User: The target is a phage tail protein, possibly one domain of it: MKGLPQLNRRLVLEEPQRAGDGSGGFAESWVALGTLWAEVRPGAGRERAGEFATLSRVPYRITVRGAPEGAASRPRPEQRFREGARLFRILAVAERDAAAQYLICFAEEEVGA

The starting minibinder is: SDDFELTEKQFKQIVKNVKKLVKKKNAEEKEALLKVIFIFIFPLSKDYAEKFVDEFKDYDPKVLKFLKKYQ

Folding the sequences together gives this model.
Amino acid sequence: MKGLPQLNRRLVLEEPQRAGDGSGGFAESWVALGTLWAEVRPGAGRERAGEFATLSRVPYRITVRGAPEGAASRPRPEQRFREGARLFRILAVAERDAAAQYLICFAEEEVGA
Amino acid sequence: SDDFELTEKQFKQIVKNVKKLVKKKNAEEKEALLKVIFIFIFPLSKDYAEKFVDEFKDYDPKVLKFLKKYQ
């Protein structure tokens, strides 16, 4: 491991709420699971960033401290990170290092509508 | 920084997660999902990008075009 991630962005981890009785006619709801510190990097690197500026779905690599499998604080696919008005939907999660001290979350931000 | 190195274990974890998601997607969403993941992998390892296309060509044959576009 050459460098430590710079976990300098504060994100809220959110989980989609399944519809309860009488709630199916409204927009999806999201429940905050907690706050975590993260490193947020564009997924394509600097060289390809201009190519992705025209996409409605922008890739990001979001690195967080590891958490045990099954823990509520561990990000999972289909959850999202929120940073103010910005939303990052989690697509895949992998261990960053062999000891799983960090996780990389492969996410996308939807921009423009 | 750029010291993240994609390993076989990490690649398998990504593929497992993506296979679960792709089953829930319509055709347009499936292509968009696979393109985003391909774009994550390609700068890290061209070899794993090729393996990703091979893993998902039966889910959406449009992934075969990603290698041509991003060479």

Every structure and binding outcome here is predicted from a modeled interface rather than measured.

What happens when the binder has histidine in place of Gln10 and tyrosine in place of Gln13?

Model: The variant ranks lower, so the start remains the working design. Both glutamines sit on helix 1, lie against target Ala94 and hydrogen-bond to the backbone of target Glu95, with Gln10 also bonding to that of Arg96. Rings may be poorly shaped for these bonds, but the variant cannot be placed reliably on the target.

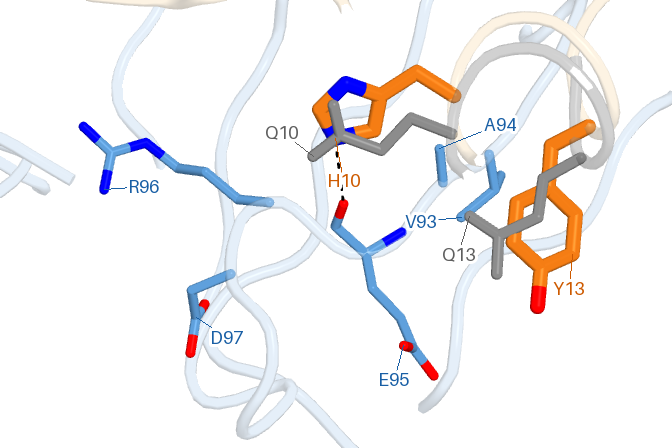
Histidine in place of Gln10 and tyrosine in place of Gln13, with old side chains gray, new ones orange and target Val93 to Asp97 blue. Only one of the repeated predictions is pictured each time, with dashes for its possible hydrogen bonds; the text follows the consensus of the predictions, so the two can differ.

User: What about isoleucine in place of Gln10 and arginine in place of Ile14?

Model: The calculation strongly disfavors this pair and leaves its placement uncertain. Isoleucine cannot make glutamine's side-chain hydrogen bonds, and arginine brings a charge where binder Ile14 meets the hydrophobic ring of target Phe106. Either could be responsible.

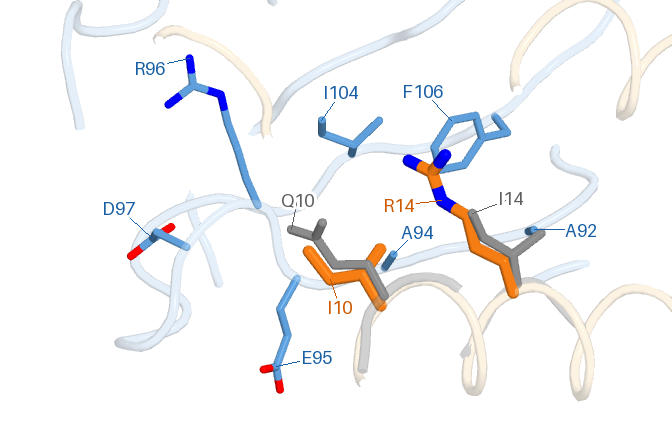
Isoleucine in place of Gln10 and arginine in place of Ile14, overlaid on the earlier pose near target Glu95 and Phe106.

User: And aspartate in place of Ser1?

Model: It ranks about the same. The binder's first residue trades a glancing contact with target Arg41 for one with Arg46, and its new charge forms no steady salt bridge.

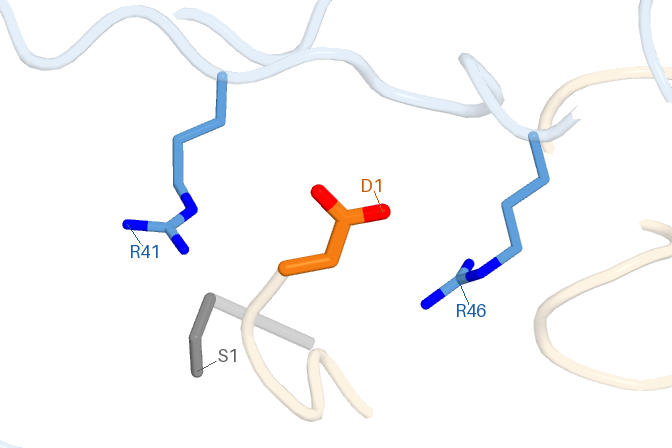
Aspartate in place of Ser1 near target Arg41 and Arg46, with the old binder overlaid on the new pose.

User: How do asparagine in place of Gln10 and lysine in place of Ala32 fare?

Model: They outperform the start by a wide margin in silico, and both enter the working design. The shorter Asn10 keeps the hydrogen bond to the target's Glu95 backbone but gives up Ala94 and Arg96. On helix 2, Ala32 grazes target Arg57, while Lys32 has no lasting partner in this model.

Elsewhere, binder Gln13 gains a hydrogen bond to target Glu95, binder Ile14 reaches target Ala94, and binder Val36 shifts from target Leu91 to Glu108. The shorter amide may let helix 1 settle better, though this variant cannot separate the two mutations.

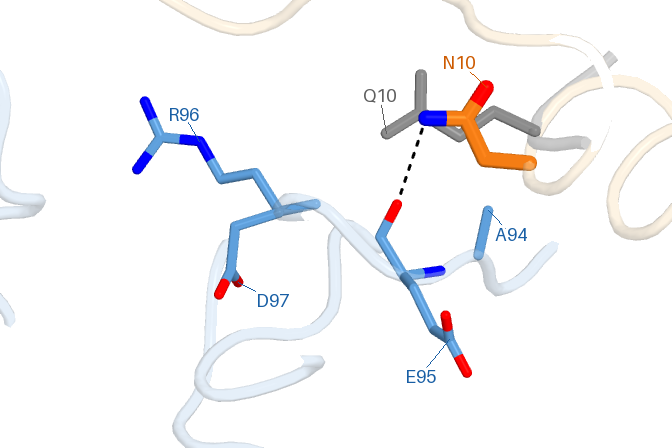
Asparagine in place of Gln10, beside target Ala94 to Asp97.

User: What about tryptophan in place of Asn10 and glutamate in place of Asn17?

Model: This is expected to reduce affinity sharply. Binder Asn17 rests against target Pro77 and Ala92 and hydrogen-bonds to the Val93 backbone, so both mutations remove amides that engage the target's main chain. Tryptophan is much bulkier, and glutamate cannot donate a hydrogen bond. Either may hurt, but no dependable bound structure emerges to show how.

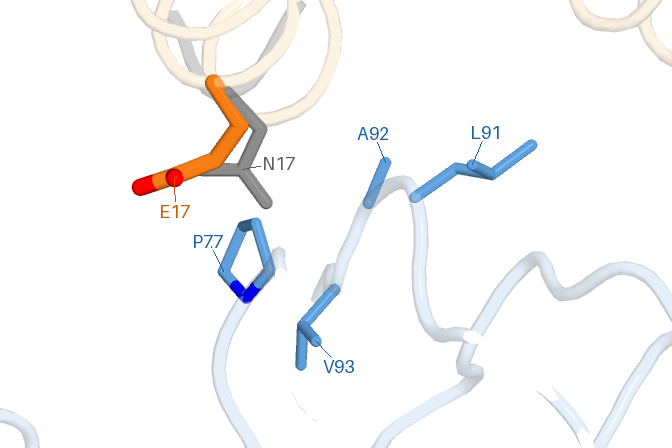
Glutamate in place of Asn17, overlaid on the earlier pose near target Pro77, Ala92 and Val93.

User: Does arginine in place of Lys69 matter?

Model: The ranking hardly moves. This helix 4 position stays positive, and neither side chain holds a contact with the target.

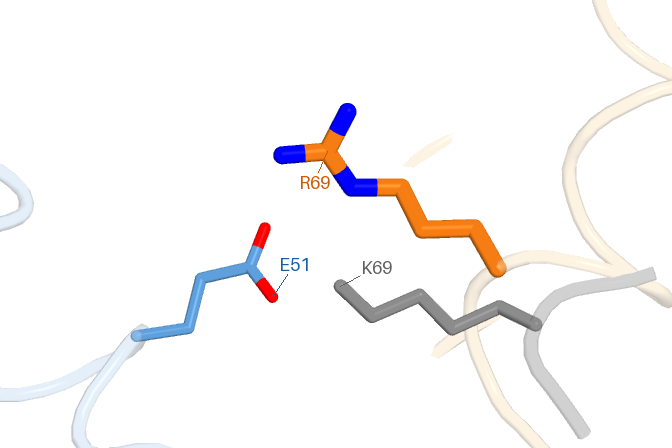
Arginine in place of Lys69, with target Glu51.

User: And methionine in place of Phe40?

Model: Methionine is favored by the calculation and joins the working design. On helix 2, Phe40 presses against target Gly43, Pro59, Tyr60, Arg61 and Phe106, of which Met40 keeps Gly43, Pro59 and Phe106. Meanwhile, the binder's Ser1 backbone gains a hydrogen bond to target Arg41, and binder Asp3 and Ile14 gain packing against target Lys2 and Ala92, respectively. A slimmer, flexible hydrophobic chain may fit this patch while letting the rest of the binder sit more comfortably.

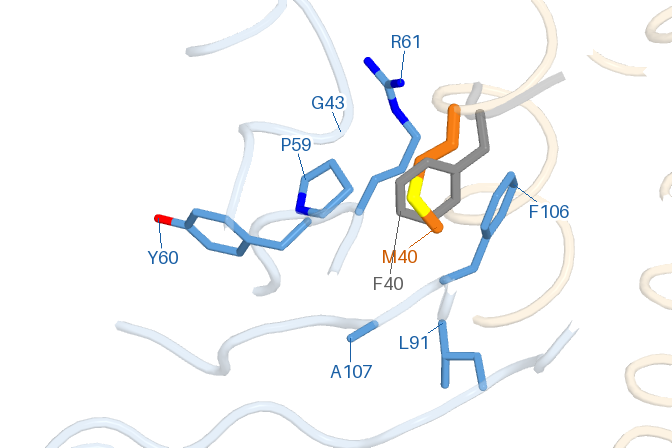
Methionine in place of Phe40, among target Gly43, Pro59, Tyr60, Arg61 and Phe106.

User: What comes of alanine in place of Ser1 and leucine in place of Ile37?

Model: The pair is computed to be neutral. Leu37 on helix 2 covers target Leu91 and Phe106 just as its isomer does. Ala1 loses the hydrogen bond to target Arg41, and binder Asp3 leaves target Lys2, at no evident cost.

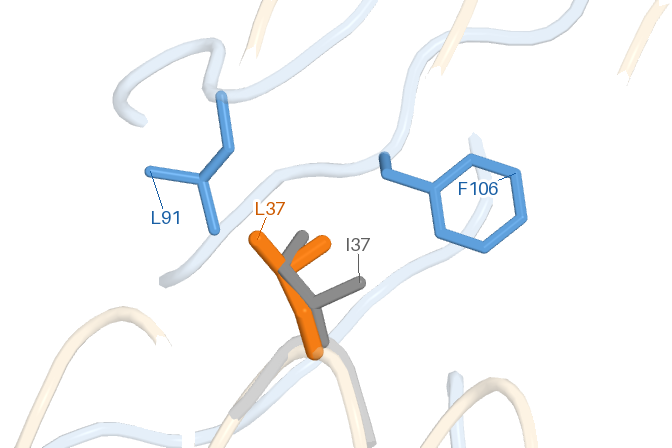
Leucine in place of Ile37, beside target Leu91 and Phe106.

User: And valine in place of Ile37 with glutamine in place of Lys69?

Model: They rank level with the working design. The smaller valine only skims target Leu91 and Phe106, and Gln69 loses a faint contact with target Glu51. Binder Met40 gains packing against target Tyr60 and Arg61, which may compensate.

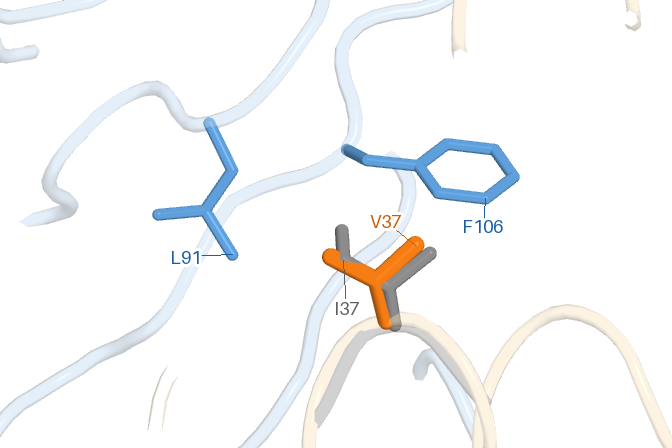
Valine in place of Ile37, beside target Leu91 and Phe106.

User: What does arginine in place of Lys35 do?

Model: Predicted affinity is essentially unchanged. Lys35 on helix 2 leans on target Leu55, whereas arginine finds no stable partner. Other contacts shuffle, including a new hydrogen bond from the binder's Tyr70 backbone to target Arg48.

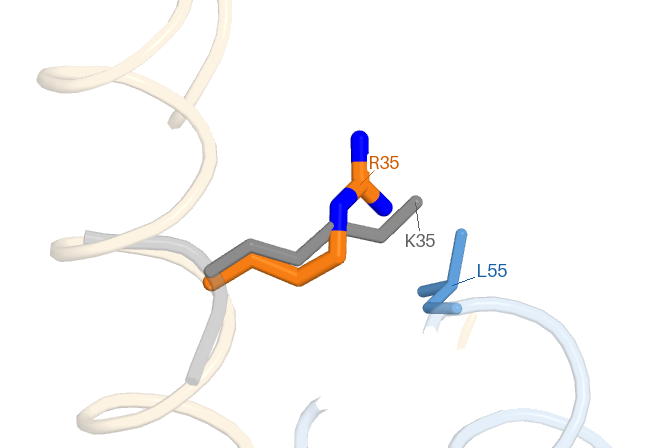
Arginine in place of Lys35, near target Leu55.

User: How about isoleucine in place of Leu33?

Model: The calculation has no clear preference. Isoleucine branches closer to the backbone and only brushes target Leu91, which Leu33 packs against. The salt bridge to target Glu78 passes from binder Lys24 to Lys25, so that charge stays paired.

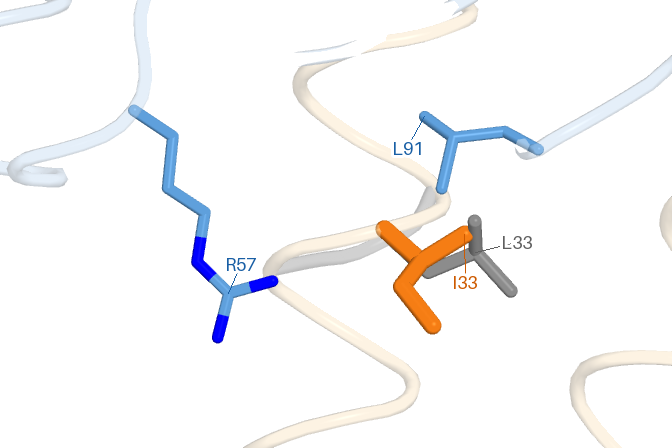
Isoleucine in place of Leu33, near target Arg57 and Leu91.

User: And arginine in place of Lys30 with alanine in place of Lys32?

Model: The variant ties in silico. Position 30 has no steady contact either way. In the working design's current model, Lys32 lies against target Leu55 and Arg57, close to the latter's like charge, while alanine keeps only the Arg57 packing. Since restoring alanine costs nothing apparent here, Asn10 probably accounts for the earlier large gain.

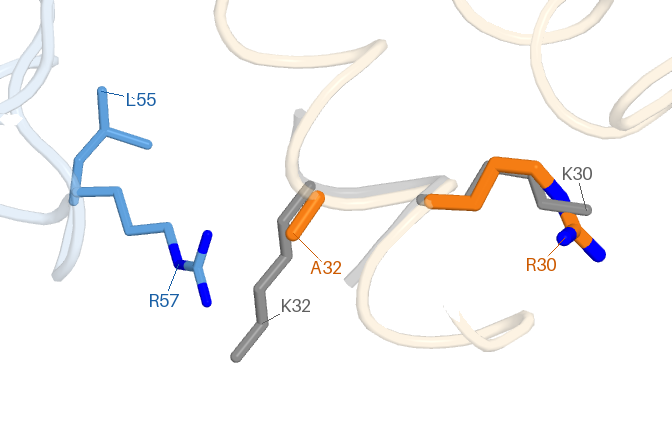
Alanine in place of Lys32 and arginine in place of Lys30, with target Leu55 and Arg57.

User: What about valine in place of Phe42?

Model: It is neither favored nor disfavored. Both side chains merely graze target Arg48 from helix 2, so the ring seems to add little to the interface.

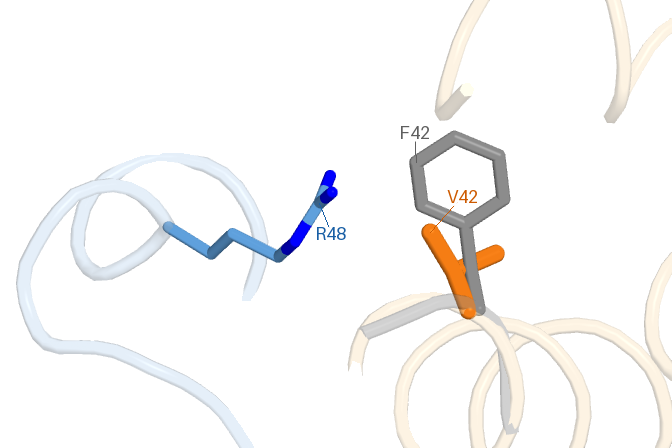
Valine in place of Phe42, near target Arg48.

User: And alanine in place of Pro43 with glycine in place of Asp60?

Model: The rank holds steady. Alanine usually suits a helix better than proline, but it only brushes target Gly43 and Ala44, much as proline brushes Gly43. Binder position 60, in a loop, stays out of the interface.

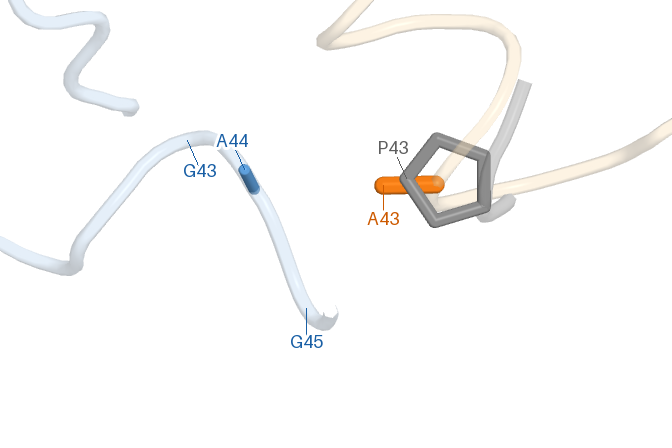
Alanine in place of Pro43, beside target Gly43, Ala44 and Gly45.

User: How does isoleucine in place of Tyr59 fare?

Model: No real change in affinity is expected. Neither residue engages the target from this spot on helix 3.

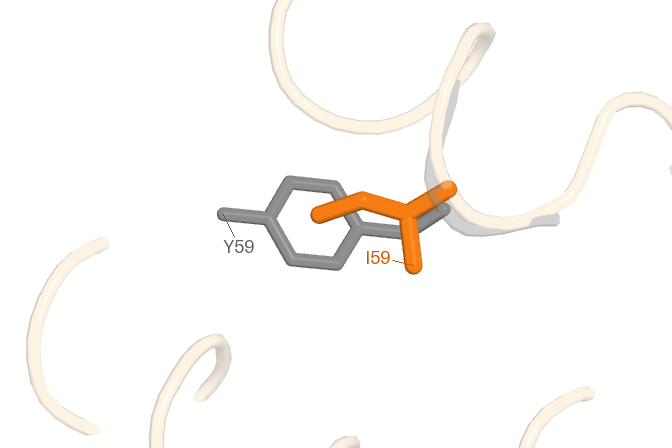
Isoleucine in place of Tyr59, with no target residue close enough to draw.

User: And leucine in place of Tyr48?

Model: It ranks alongside the working design. This helix 3 position also lacks a target partner before and after. The bond from binder Ser1 to target Arg41 disappears, as in several other neutral variants, so it looks dispensable.

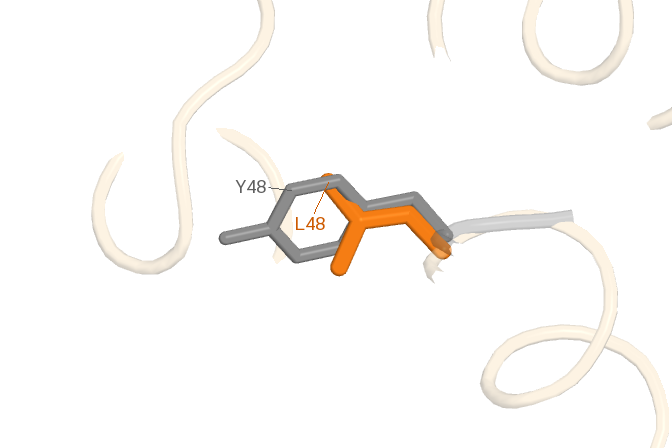
Leucine in place of Tyr48, with no target residue within drawing range.

User: What about tyrosine in place of Asp3 and tryptophan in place of Met40?

Model: This variant underperforms severely in silico. In the binder's opening loop, Tyr3 still touches target Lys2 but loses aspartate's packing and hydrogen bond at target Gly3. Trp40 keeps methionine's partners and adds target Ala107, yet binder Ile14 and Lys35 come away from target Ala92 and Leu55. The large ring may wedge the surfaces apart, although the loop mutation could also be to blame.

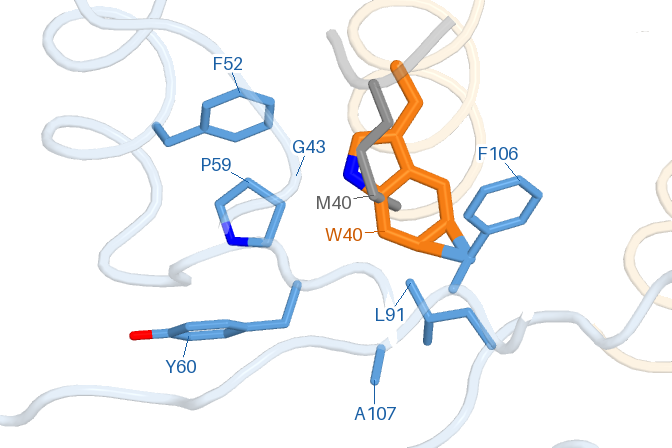
Tryptophan in place of Met40, among target Gly43, Pro59, Phe106 and Ala107.

User: And arginine in place of Lys24 with leucine in place of Val36?

Model: The computed result is a draw. Arg24 preserves the salt bridge to target Glu78 but not the packing against it. Leu36 extends beyond target Arg57 to Pro59 and Glu108, with no net benefit for the pair.

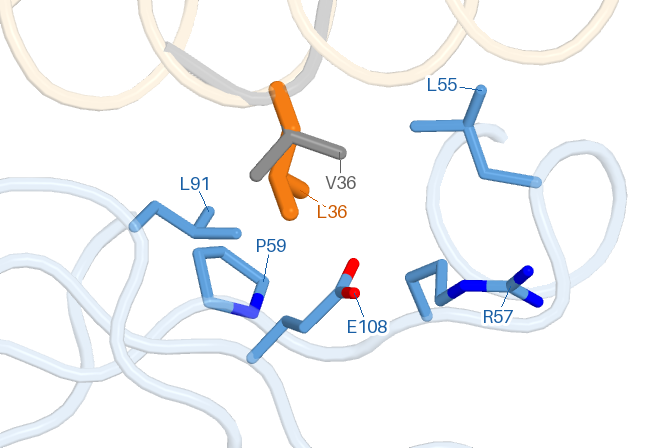
Leucine in place of Val36, near target Arg57, Pro59 and Glu108.

User: What happens with threonine in place of Gln13 and serine in place of Leu44?

Model: The combination is computed to be unfavorable. Threonine still meets target Ala94 but loses the packing and backbone hydrogen bond at Glu95, probably because it is too short. Ser44 on helix 2 also gives up leucine's light contacts with target Arg61 and Phe106, so the cost may be shared.

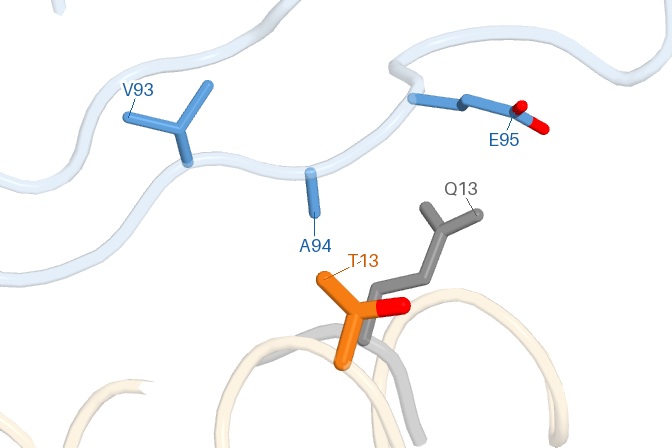
Threonine in place of Gln13, beside target Val93, Ala94 and Glu95.

User: Which design comes out best overall?

Model: It is the one with asparagine in place of Gln10, lysine in place of Ala32 and methionine in place of Phe40. It ranks far above the start, with a confidently predicted interface. Its sequence is: SDDFELTEKNFKQIVKNVKKLVKKKNAEEKEKLLKVIFIMIFPLSKDYAEKFVDEFKDYDPKVLKFLKKYQ

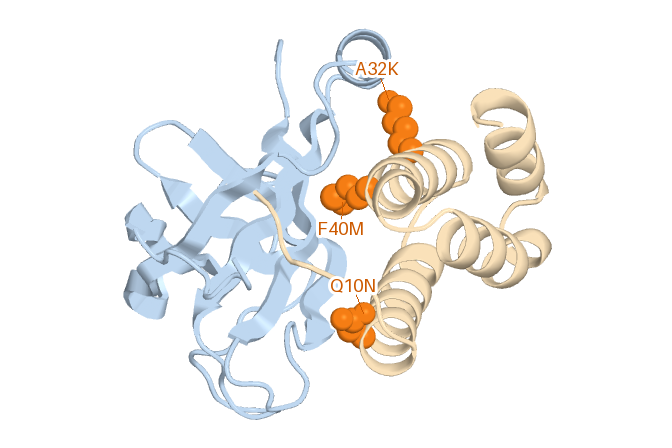
The final complex, with the target pale blue, the binder pale orange and the mutated Asn10, Lys32 and Met40 side chains as orange spheres.

User: So what does this target want from a binder?

Model: The predictions favor amides on helix 1 that hydrogen-bond to the target's strand backbone at Val93 and Glu95: asparagine at 10, glutamine at 13 and asparagine at 17. Positive side chains flank them, with binder Lys9 and Lys24 pairing with target Glu95 and Glu78.

They also favor hydrophobic cover for the target surface around Pro59, Leu91 and Phe106, supplied by binder Phe4, Ile14, Leu21, Leu33, Ile37 and Met40. Flexible methionine is preferred over phenylalanine at 40, while 33, 36 and 37 tolerate similar aliphatic residues. Mutations at the fringe or on helix 3 make little difference.

The calculations argue against replacing the helix 1 amides with rings, branched side chains or an acid, putting arginine at 14, or combining tryptophan at 40 with tyrosine at 3. Each of these warnings comes from paired mutations, so the share of any single one remains an inference.